Engineer: The target is an IrrE N-terminal-like domain-containing protein from Bacillota: MNYSWIDEYTDGIVEYCNSRDIYEICNSLNIEIVKTDKDNPILQENDALYIRDYSDLEVVFIRDGLPYQYEKFVLAHELGHALLHTEIYTAAFKKDLINKSKLERQANYFALKLLNIKINSVDFEGYTVEQIAKALYISEDSLESLNLERMML

The starting binder is a nanobody: QVQLQESGGGLVQPGGSLRLSCAASGFLSGNYIIGWFRQAPGKEREFVAASLLRGGKTNYADSVKGRFTISTDNAKNTVYLQMNSLNSGDTAVYYCAAQLIGRGSRFTPERIDYWGQGTQVTVSS

Backbone model:
């Protein structure tokens, strides 16, 4: 309900780029994806890091070796910060996010809508929120922040 | 304060070329669709071409595909429209326009957040 403005963003991006493929979308939006070793200091022990003005470029550094569906979600999540949270530069890194849980929920919702992830109730009958989150490679917070009824069907 | 300023319009013979420029200042990010509309006398403004201010994917009206090229120069925060093989149907006032990408998918006059002043392009023999 509060996320109808994010629906507008994702719909606009998909139509403008004519794609739901996160790699094609990032390319269309001129956001560079740099895969790097998990031990590269730039990642600061994270799986990925978005930087708004890395040498005048917008870049997502992402570690290699991630499962494919997880990599797509992480990239889409960082794209959410790039597009929805324009005051975050390298925020780098958590220190400036007094409302971090709110912005993270927005980025998670953005990622799920952009990737067109749908949760079929039959496929997850009897699953806990934790089990669903693990199966989809997303955080429990992102899953709980969603209106699952809007995502089904 | 966001501002768009066009330049490069003028008089040209059929088959000729012009390059329009739009200097964009005051933009906080590249989250804008930026591009060109044109308006001939007695007609509505029509879409010509669009790009992202950050660069990347471009879109063109069918009437200009293959003849016009939109591009950006990130260092100058400027958008260009290279117009080749001009004909009398291209005579119009050309407007630079910008819209937040999150306003929805359509780059249409009613969704534009910022307009330039316009620059006249006249194709005549």
């Amino acid at each position: 309900m509060n996320y109808s403005w994010i629906d507008e963003y994702t719909d606009g991006i998909v139509e403008y780029c004519n794609s739901r493929d996160i790699y094609e979308i990032c390319n269309s939006l001129n956001i560079e994806i740099v895969k790097t070793d998990k031990d590269n200091p730039i990642l600061q022990e994270n799986d990925a890091l978005y930087i708004r003005d890395y040498s005048d470029l917008e870049v997502v550094f992402i570690r290699d070796g991630l499962p494919y569906q997880y990599e797509k979600f992480v990239l889409a999540h960082e794209l959410g910060h790039a597009l929805l949270h324009t005051e975050i530069y390298t925020a780098a890194f958590k220190k400036d996010l007094i409302n971090k849980s709110k912005l993270e929920r927005q980025a998670n919702y953005f990622a799920l809508k952009l990737l067109n992830i749908k949760i079929n109730s039959v496929d997850f009958e009897g699953y806990t929120v934790e089990q669903i989150a693990k199966a989809l490679y997303i955080s429990e917070d992102s899953l709980e922040s969603l209106n699952l009824e809007r995502m089904m069907l | 304060q966001v501002q768009l300023q066009e330049s490069g319009g003028g008089l040209v013979q059929p088959g000729g070329s012009l390059r329009l420029s739009c200097a964009a200042s005051g933009f906080l990010s590249g989250n804008y669709i930026i591009g060109w509309f044109r308006q001939a006398p007695g007609k509505e403004r029509e879409f010509v071409a669009a790009s992202l201010l950050r660069g990347g994917k471009t879109n063109y009206a069918d009437s200009v595909k293959g003849r016009f090229t939109i591009s950006t120069d990130n260092a100058k925060n400027t958008v260009y429209l290279q117009m080749n093989s001009l004909n009398s149907g291209d005579t119009a006032v050309y407007y630079c326009a910008a819209q937040l990408i999150g306003r929805g998918s359509r780059f249409t006059p009613e969704r534009i957040d910022y307009w330039g002043q316009g620059t006249q392009v006249t194709v005549s023999s």

How does it sit?

Analyst: The prediction finds no convincing placement for it. Every structure and outcome here is computed, with no binding measurements behind it. Numbering runs sequentially along each chain, without an antibody scheme.

Engineer: The first trial is R54P, in the binder's CDR2, where the arginine has no known contacts. Is the predicted effect on affinity enhancing, neutral or detrimental?

Analyst: Detrimental. The binder still has no reliable pose, so contacts cannot explain the decline.

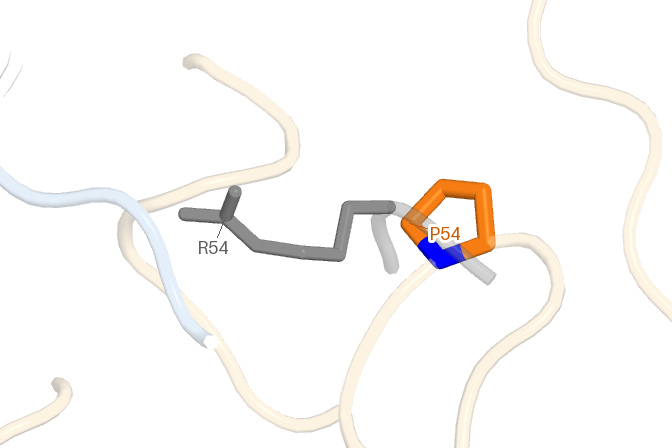
R54P with the old binder overlaid on the new pose and no target residue near enough to draw; close-ups show old side chains gray, new ones orange and target residues blue. Throughout, dashed lines are the polar contacts of just the one model drawn; the text counts only contacts that most of the models share.

Engineer: Again from the start, take A50V in CDR2 and G104Y in CDR3, neither position having a known partner. Is this variant predicted to bind more tightly?

Analyst: No, less tightly. Both substitutions add bulk, but without a settled pose neither can be singled out.

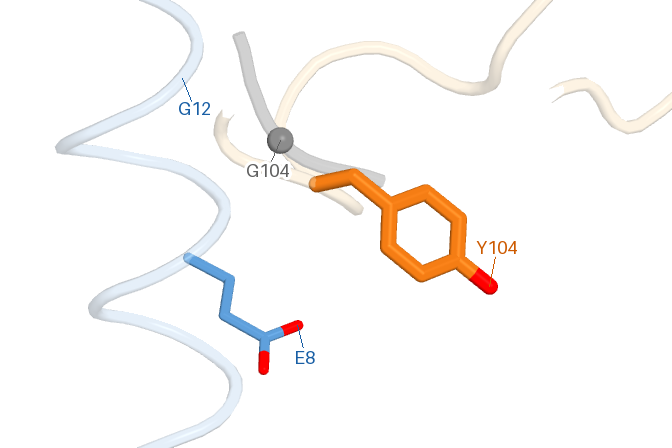
G104Y with target E8 and G12.

Engineer: L100D replaces a CDR3 leucine that also has no defined contacts. What is the call: keep, cut or indifferent?

Analyst: Keep; predicted binding improves greatly, making this the current lead. A pose emerges, with D100 hydrogen-bonding to and resting against Y9 on a target helix. A carboxylate can accept a hydrogen bond from a tyrosine hydroxyl, as leucine cannot, which plausibly helps anchor the loop.

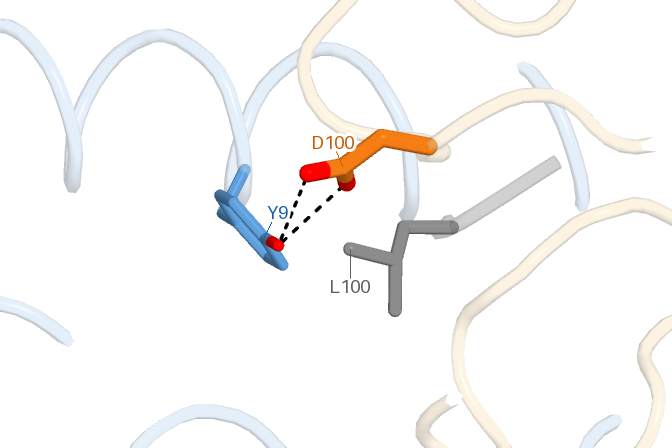
L100D with target Y9.

Engineer: Next come D100N, T108V and I112Y, all in CDR3. D100 holds target Y9, while the other two have no stable contact. Do they strengthen modelled binding?

Analyst: No, it gets much weaker, and the pose dissolves. Asparagine can still hydrogen-bond but lacks the charge, which may matter, though the other substitutions could equally be responsible.

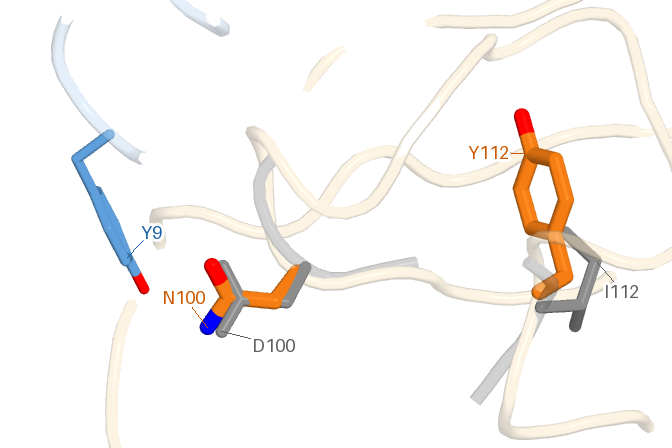
D100N and I112Y overlaid on the earlier design's pose, with target Y9.

Engineer: S51 in CDR2 just grazes target Y16. Could S51Y give a tighter predicted hold?

Analyst: No, a much looser one. The new ring still only grazes Y16. Binder K57 now lies against target C17 and binder N59 against Y16, but K57 loses its backbone-to-backbone hydrogen bond with target S28. The bulk seems to shift CDR2 without earning a useful contact itself.

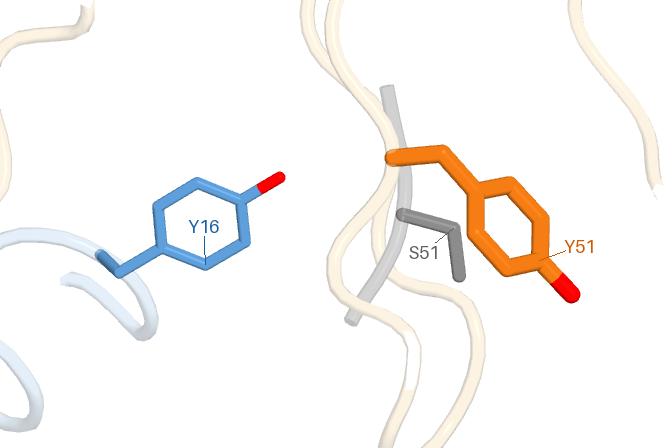
S51Y with target Y16.

Engineer: Consider N31D, L52R and S105G. N31 in CDR1 hydrogen-bonds to the backbone of target L83. L52 lies against target Y16 and bonds to it through its own backbone, while S105 hydrogen-bonds to target E15 and touches both E15 and Y16. Is predicted binding tighter or looser than the current lead's?

Analyst: Neither; it is about the same, so the lead stays. D31 touches L83 without the hydrogen bond, and G105 bonds to E15 through its backbone. The new R52 retains Y16, bonds to target L29's backbone and forms a salt bridge with target E58, while binder R54 loses its own contacts with L29 and E58. Binder R106 and R111 gain salt bridges to E15. Gains and losses apparently cancel.

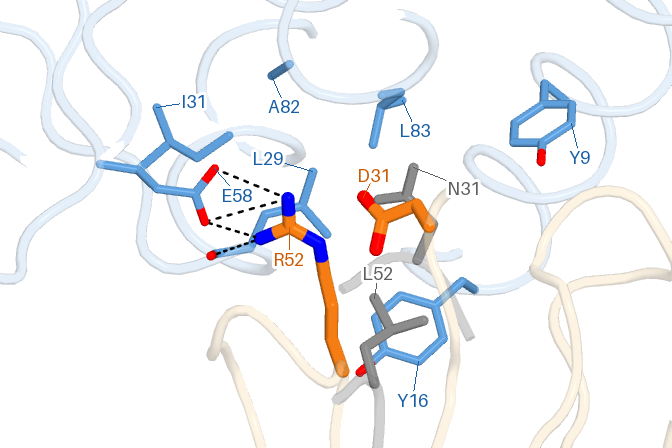
L52R and N31D with target Y16, L29, E58 and L83.

Engineer: Now L52I, G56A and I101V. L52 sits on target Y16, G56 brushes target S28 and N30, and I101 in CDR3 nestles against target Y9, G12, I13 and Y16. How would you classify the predicted effect?

Analyst: Strongly detrimental, with no dependable pose left. Branching near the backbone at 52 or losing glycine's flexibility at 56 could disturb CDR2, but nothing here separates the three substitutions.

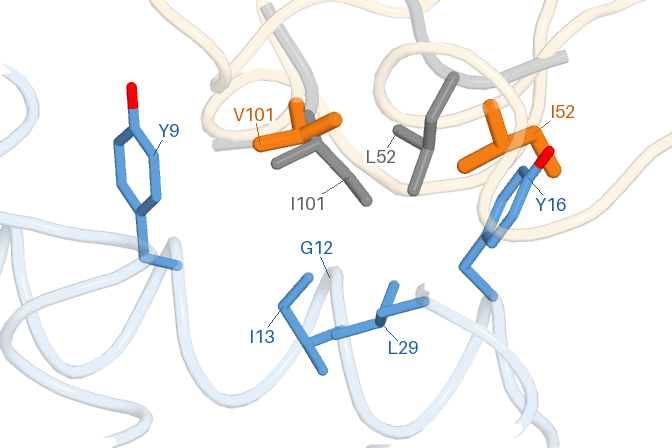
I101V and L52I overlaid on the earlier design's pose, with target Y9, I13, Y16 and L29.

Engineer: G102 in CDR3 lightly touches target E8 and Y9. Does the G102N variant bind more tightly in the prediction?

Analyst: No, less tightly, although N102 makes fuller contact with both. Perhaps the loop needs glycine's backbone freedom, or the amide gives up water without gaining a hydrogen bond to the target.

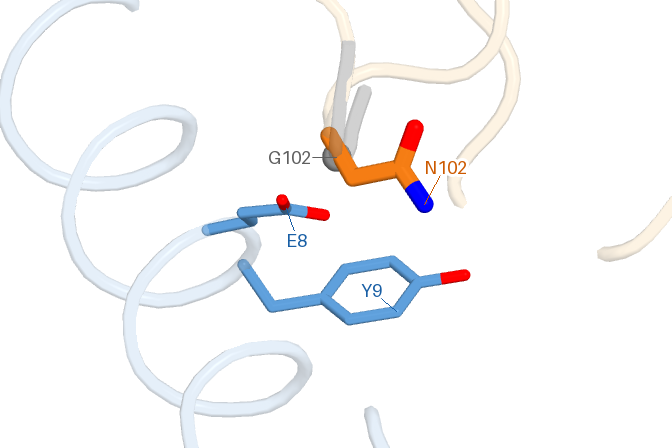
G102N with target E8 and Y9.

Engineer: Here are I101V, R106S and F107Y, all in CDR3. I101 covers target Y9, G12, I13 and Y16; the others have no persistent partner. Keep, cut or indifferent?

Analyst: Keep; predicted binding improves, and all three enter the current lead. V101 meets target I13, Y16 and L29, while S106 and Y107 make no lasting contact. Binder N31 gains a hydrogen bond to target A82's backbone, binder L52 moves from Y16 to L29, and binder R54 trades packing against L29 for a bond to its backbone. The smaller valine may let the loops reseat, but it also appeared in the previous three-way combination, which fared poorly, so it cannot take sole credit.

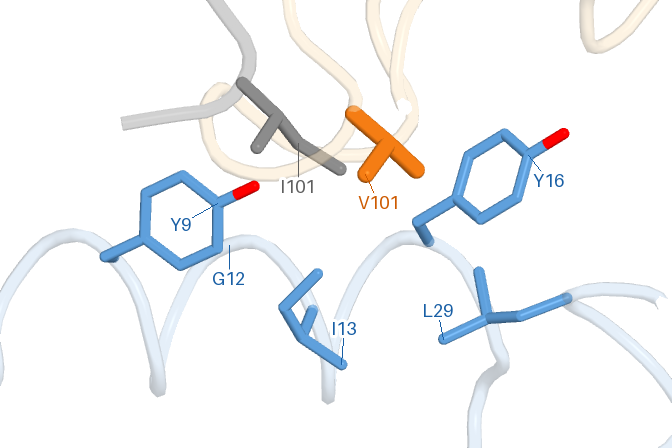
I101V with target I13, Y16 and L29.

Engineer: I33 in CDR1 rests on target Y16, and G104 skims target G12, E15 and Y16. Do I33M and G104D strengthen predicted binding?

Analyst: No, it becomes far weaker, and the binder has no clear placement. Aspartate would bring negative charge near E15, and methionine is floppier than isoleucine; either might contribute.

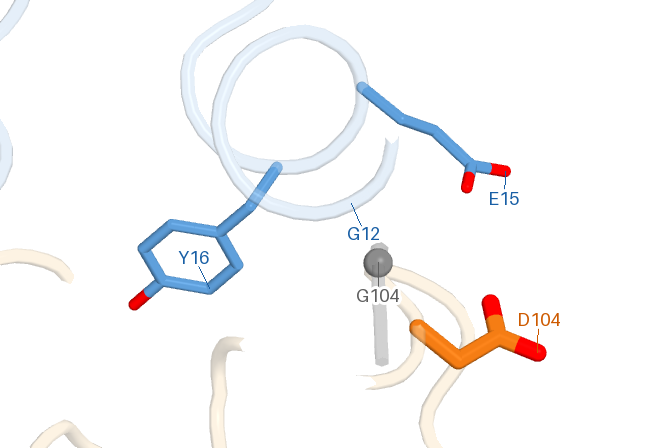
G104D overlaid on the earlier design's pose, with target G12, E15 and Y16.

Engineer: R103 in CDR3 has only glancing contact with target G12 and E15. Could R103Y tighten the modelled hold?

Analyst: No, it loosens sharply and the pose is lost. Such light contacts hardly explain that. Arginine's charge may suit this acidic helix, or the ring may disrupt the loop.

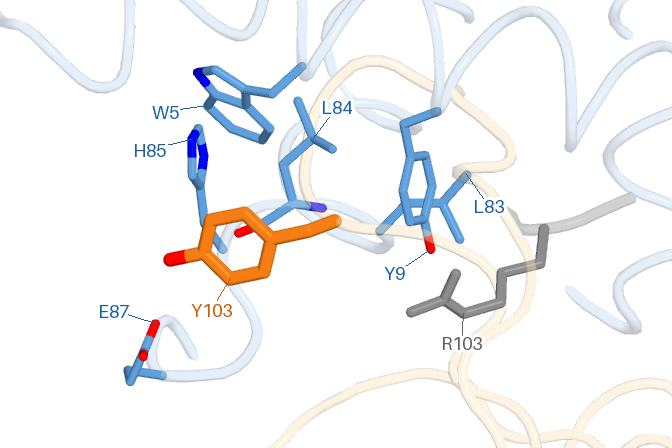
R103Y overlaid on the earlier design's pose, with target residues including W5, Y9 and L83.

Engineer: Q99R and I112F flank the CDR3 loop, and neither old residue consistently reaches the target. Is the variant expected to bind more tightly or more loosely?

Analyst: More tightly, so it becomes the current lead. R99 and F112 make no steady contact either, leaving the gain unexplained by the interface. One or both may support the loop's shape.

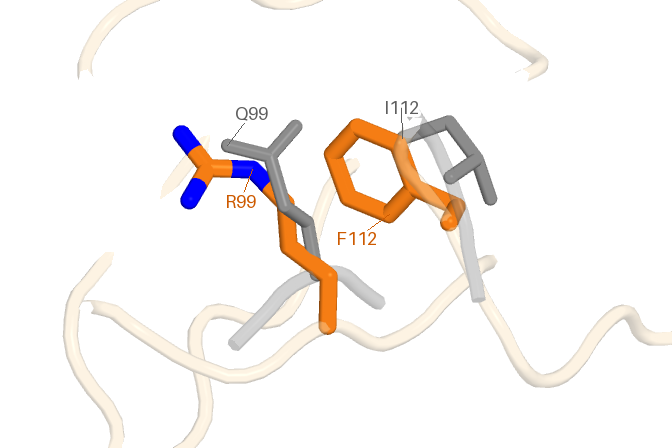
Q99R and I112F, with no target residue near enough to draw.

Engineer: Next are G55Y and V101F. G55 in CDR2 grazes target N30, and V101 sits among target I13, Y16 and L29. Enhancing, neutral or detrimental?

Analyst: Strongly detrimental in the prediction, with no trustworthy pose. Phenylalanine may overfill valine's hydrophobic site, though replacing a loop glycine with tyrosine could also be costly.

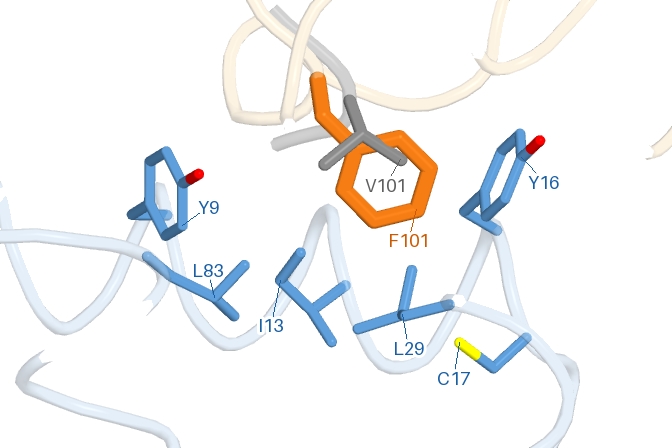
V101F overlaid on the earlier design's pose, with target residues including I13, Y16 and L29.

Engineer: Take N31L, D100E and S105R. N31 hydrogen-bonds to the backbone of target A82 and L83, D100 bonds to and lies against target Y9, and S105 touches target E15, bonding through its own backbone. Is predicted binding tighter?

Analyst: No, far less tight. L31 contacts target I31, A82 and L83, but its side chain cannot hydrogen-bond. E100 keeps the bond to Y9 without the packing, and R105 forms a salt bridge with E15. Binder S29 moves from target T86 to target R52, and binder R54 loses its bond to target L29. The new contacts apparently cannot replace the precise fit of the shorter polar residues.

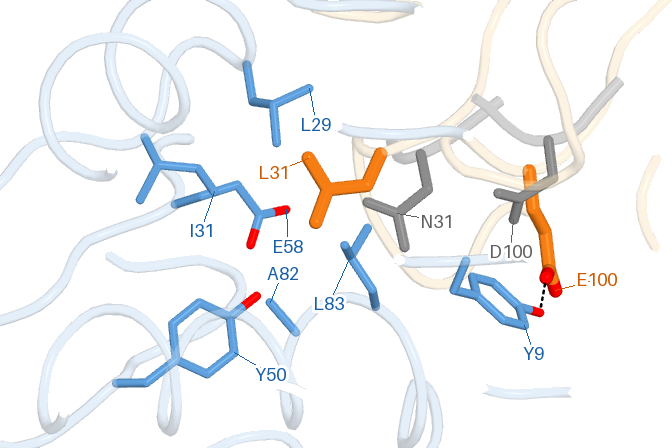
N31L and D100E with target Y9, I31, A82 and L83.

Engineer: What is the call on I33L with V101I? I33 leans on target Y16, and V101 on target I13, Y16 and L29.

Analyst: Cut; predicted binding worsens. L33 still meets Y16, while I101 reaches target Y9 and gives up L29. Binder K57 regains its backbone bond with target S28, and binder R54 packs against L29 while losing its packing on target E58. This fits a preference for valine at 101, though I33L may share the cost.

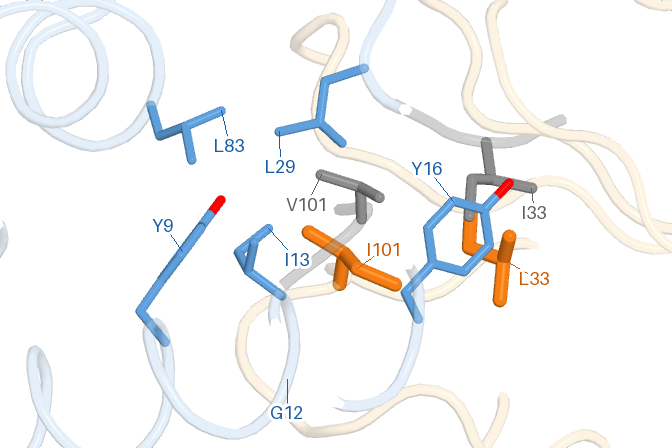
V101I and I33L with target Y9, I13, Y16 and L29.

Engineer: Do V101L, Y107F and F112V strengthen modelled binding? V101 occupies that same hydrophobic site, Y107 brushes target Y16, and F112 has no regular partner.

Analyst: No, it gets much weaker. L101 touches target G12, I13 and Y16 but misses L29, and neither F107 nor V112 engages the target. Binder L52 returns to Y16, while binder N31 and R54 lose their bonds to the backbone of target A82 and L29, respectively. This resembles a reversal of the earlier reseating, possibly driven by the larger residue at 101.

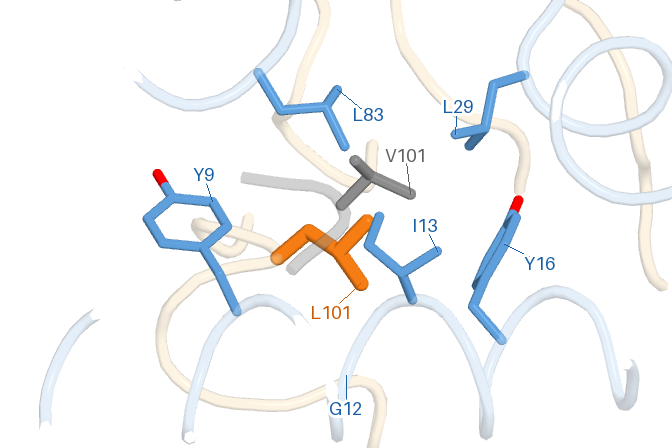
V101L with target G12, I13, Y16 and L29.

Engineer: L53 in CDR2 makes no sustained target contact. Could L53P give a tighter predicted hold?

Analyst: No, a far looser one. P53 makes none either, but binder N31 loses its bond to target A82, binder R54 leaves target I31, and binder K57 loses its bond to target Y16's backbone. Proline restricts the backbone and lacks an amide hydrogen, so it probably distorts the loop.

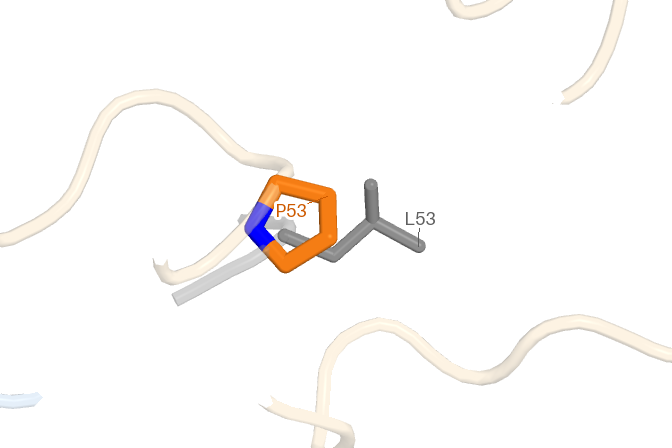
L53P, with no target residue near enough to draw.

Engineer: Consider G56Y, G102L and G104I. These glycines barely reach the target: G56 at N30, G102 at E8, Y9, G12 and I13, and G104 at G12, E15 and Y16. Tighter or looser than the current lead?

Analyst: Much looser, as predicted binding goes, and no firm pose survives. Large side chains may crowd the target or prevent the turns that glycine allows; their individual effects are unresolved.

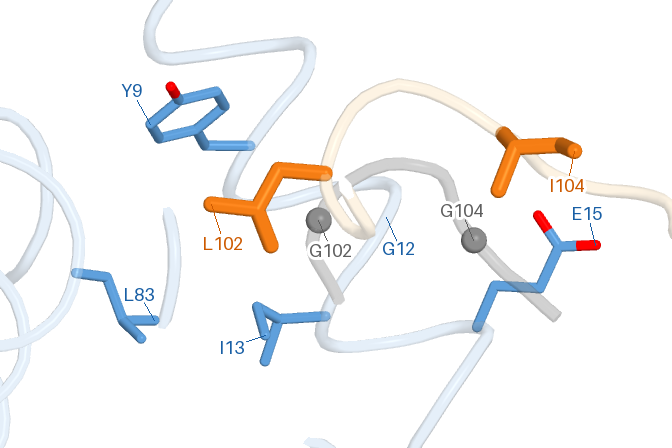
G102L and G104I overlaid on the earlier design's pose, with target Y9, G12, I13 and E15.

Engineer: Which design is best overall?

Analyst: The one carrying Q99R, L100D, I101V, R106S, F107Y and I112F, all in CDR3. It is predicted to bind far better than the start, with moderate confidence in the interface: QVQLQESGGGLVQPGGSLRLSCAASGFLSGNYIIGWFRQAPGKEREFVAASLLRGGKTNYADSVKGRFTISTDNAKNTVYLQMNSLNSGDTAVYYCAARDVGRGSSYTPERFDYWGQGTQVTVSS

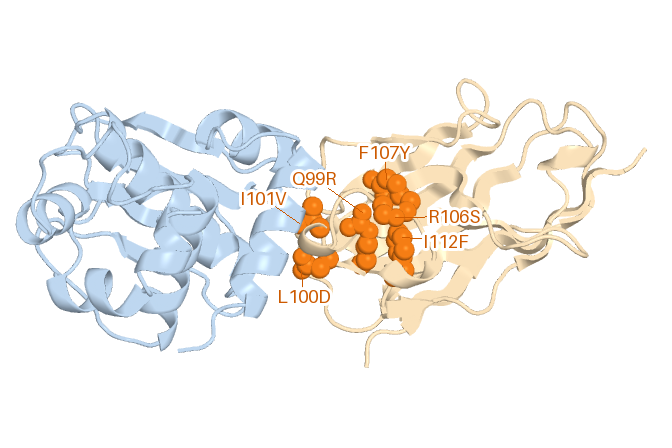
The final complex, with the target pale blue, the binder pale orange and side chains that differ from the start as orange spheres.

Engineer: What does this target want from a binder?

Analyst: The predictions favor a close fit along the target helix bearing Y9, I13, E15 and Y16. On the binder, that means a short acidic residue at 100 to hydrogen-bond with Y9, and a compact hydrophobic one at 101 against I13, Y16 and L29. D100 is the only gain traced to a single substitution. Binder I33 and L52 add hydrophobic contact with target Y16 and L29, respectively.

Polar contacts surround that patch. Binder N31 bonds to the backbone of target A82 and L83, binder R54 to the backbone of target L29, and binder K57 to that of target Y16. R54 also forms a salt bridge with target E58, despite lying near the like-charged target R52, and the backbone of binder S105 bonds to target E15.

The predictions also favor keeping R103 and the loop glycines, although only G102 among those glycines was changed alone. They disfavor tyrosine at 51, proline at 53 and, with less certainty, anything larger than valine at 101. Extra salt bridges or packing bring no predicted benefit in these variants when existing contacts are lost along the way.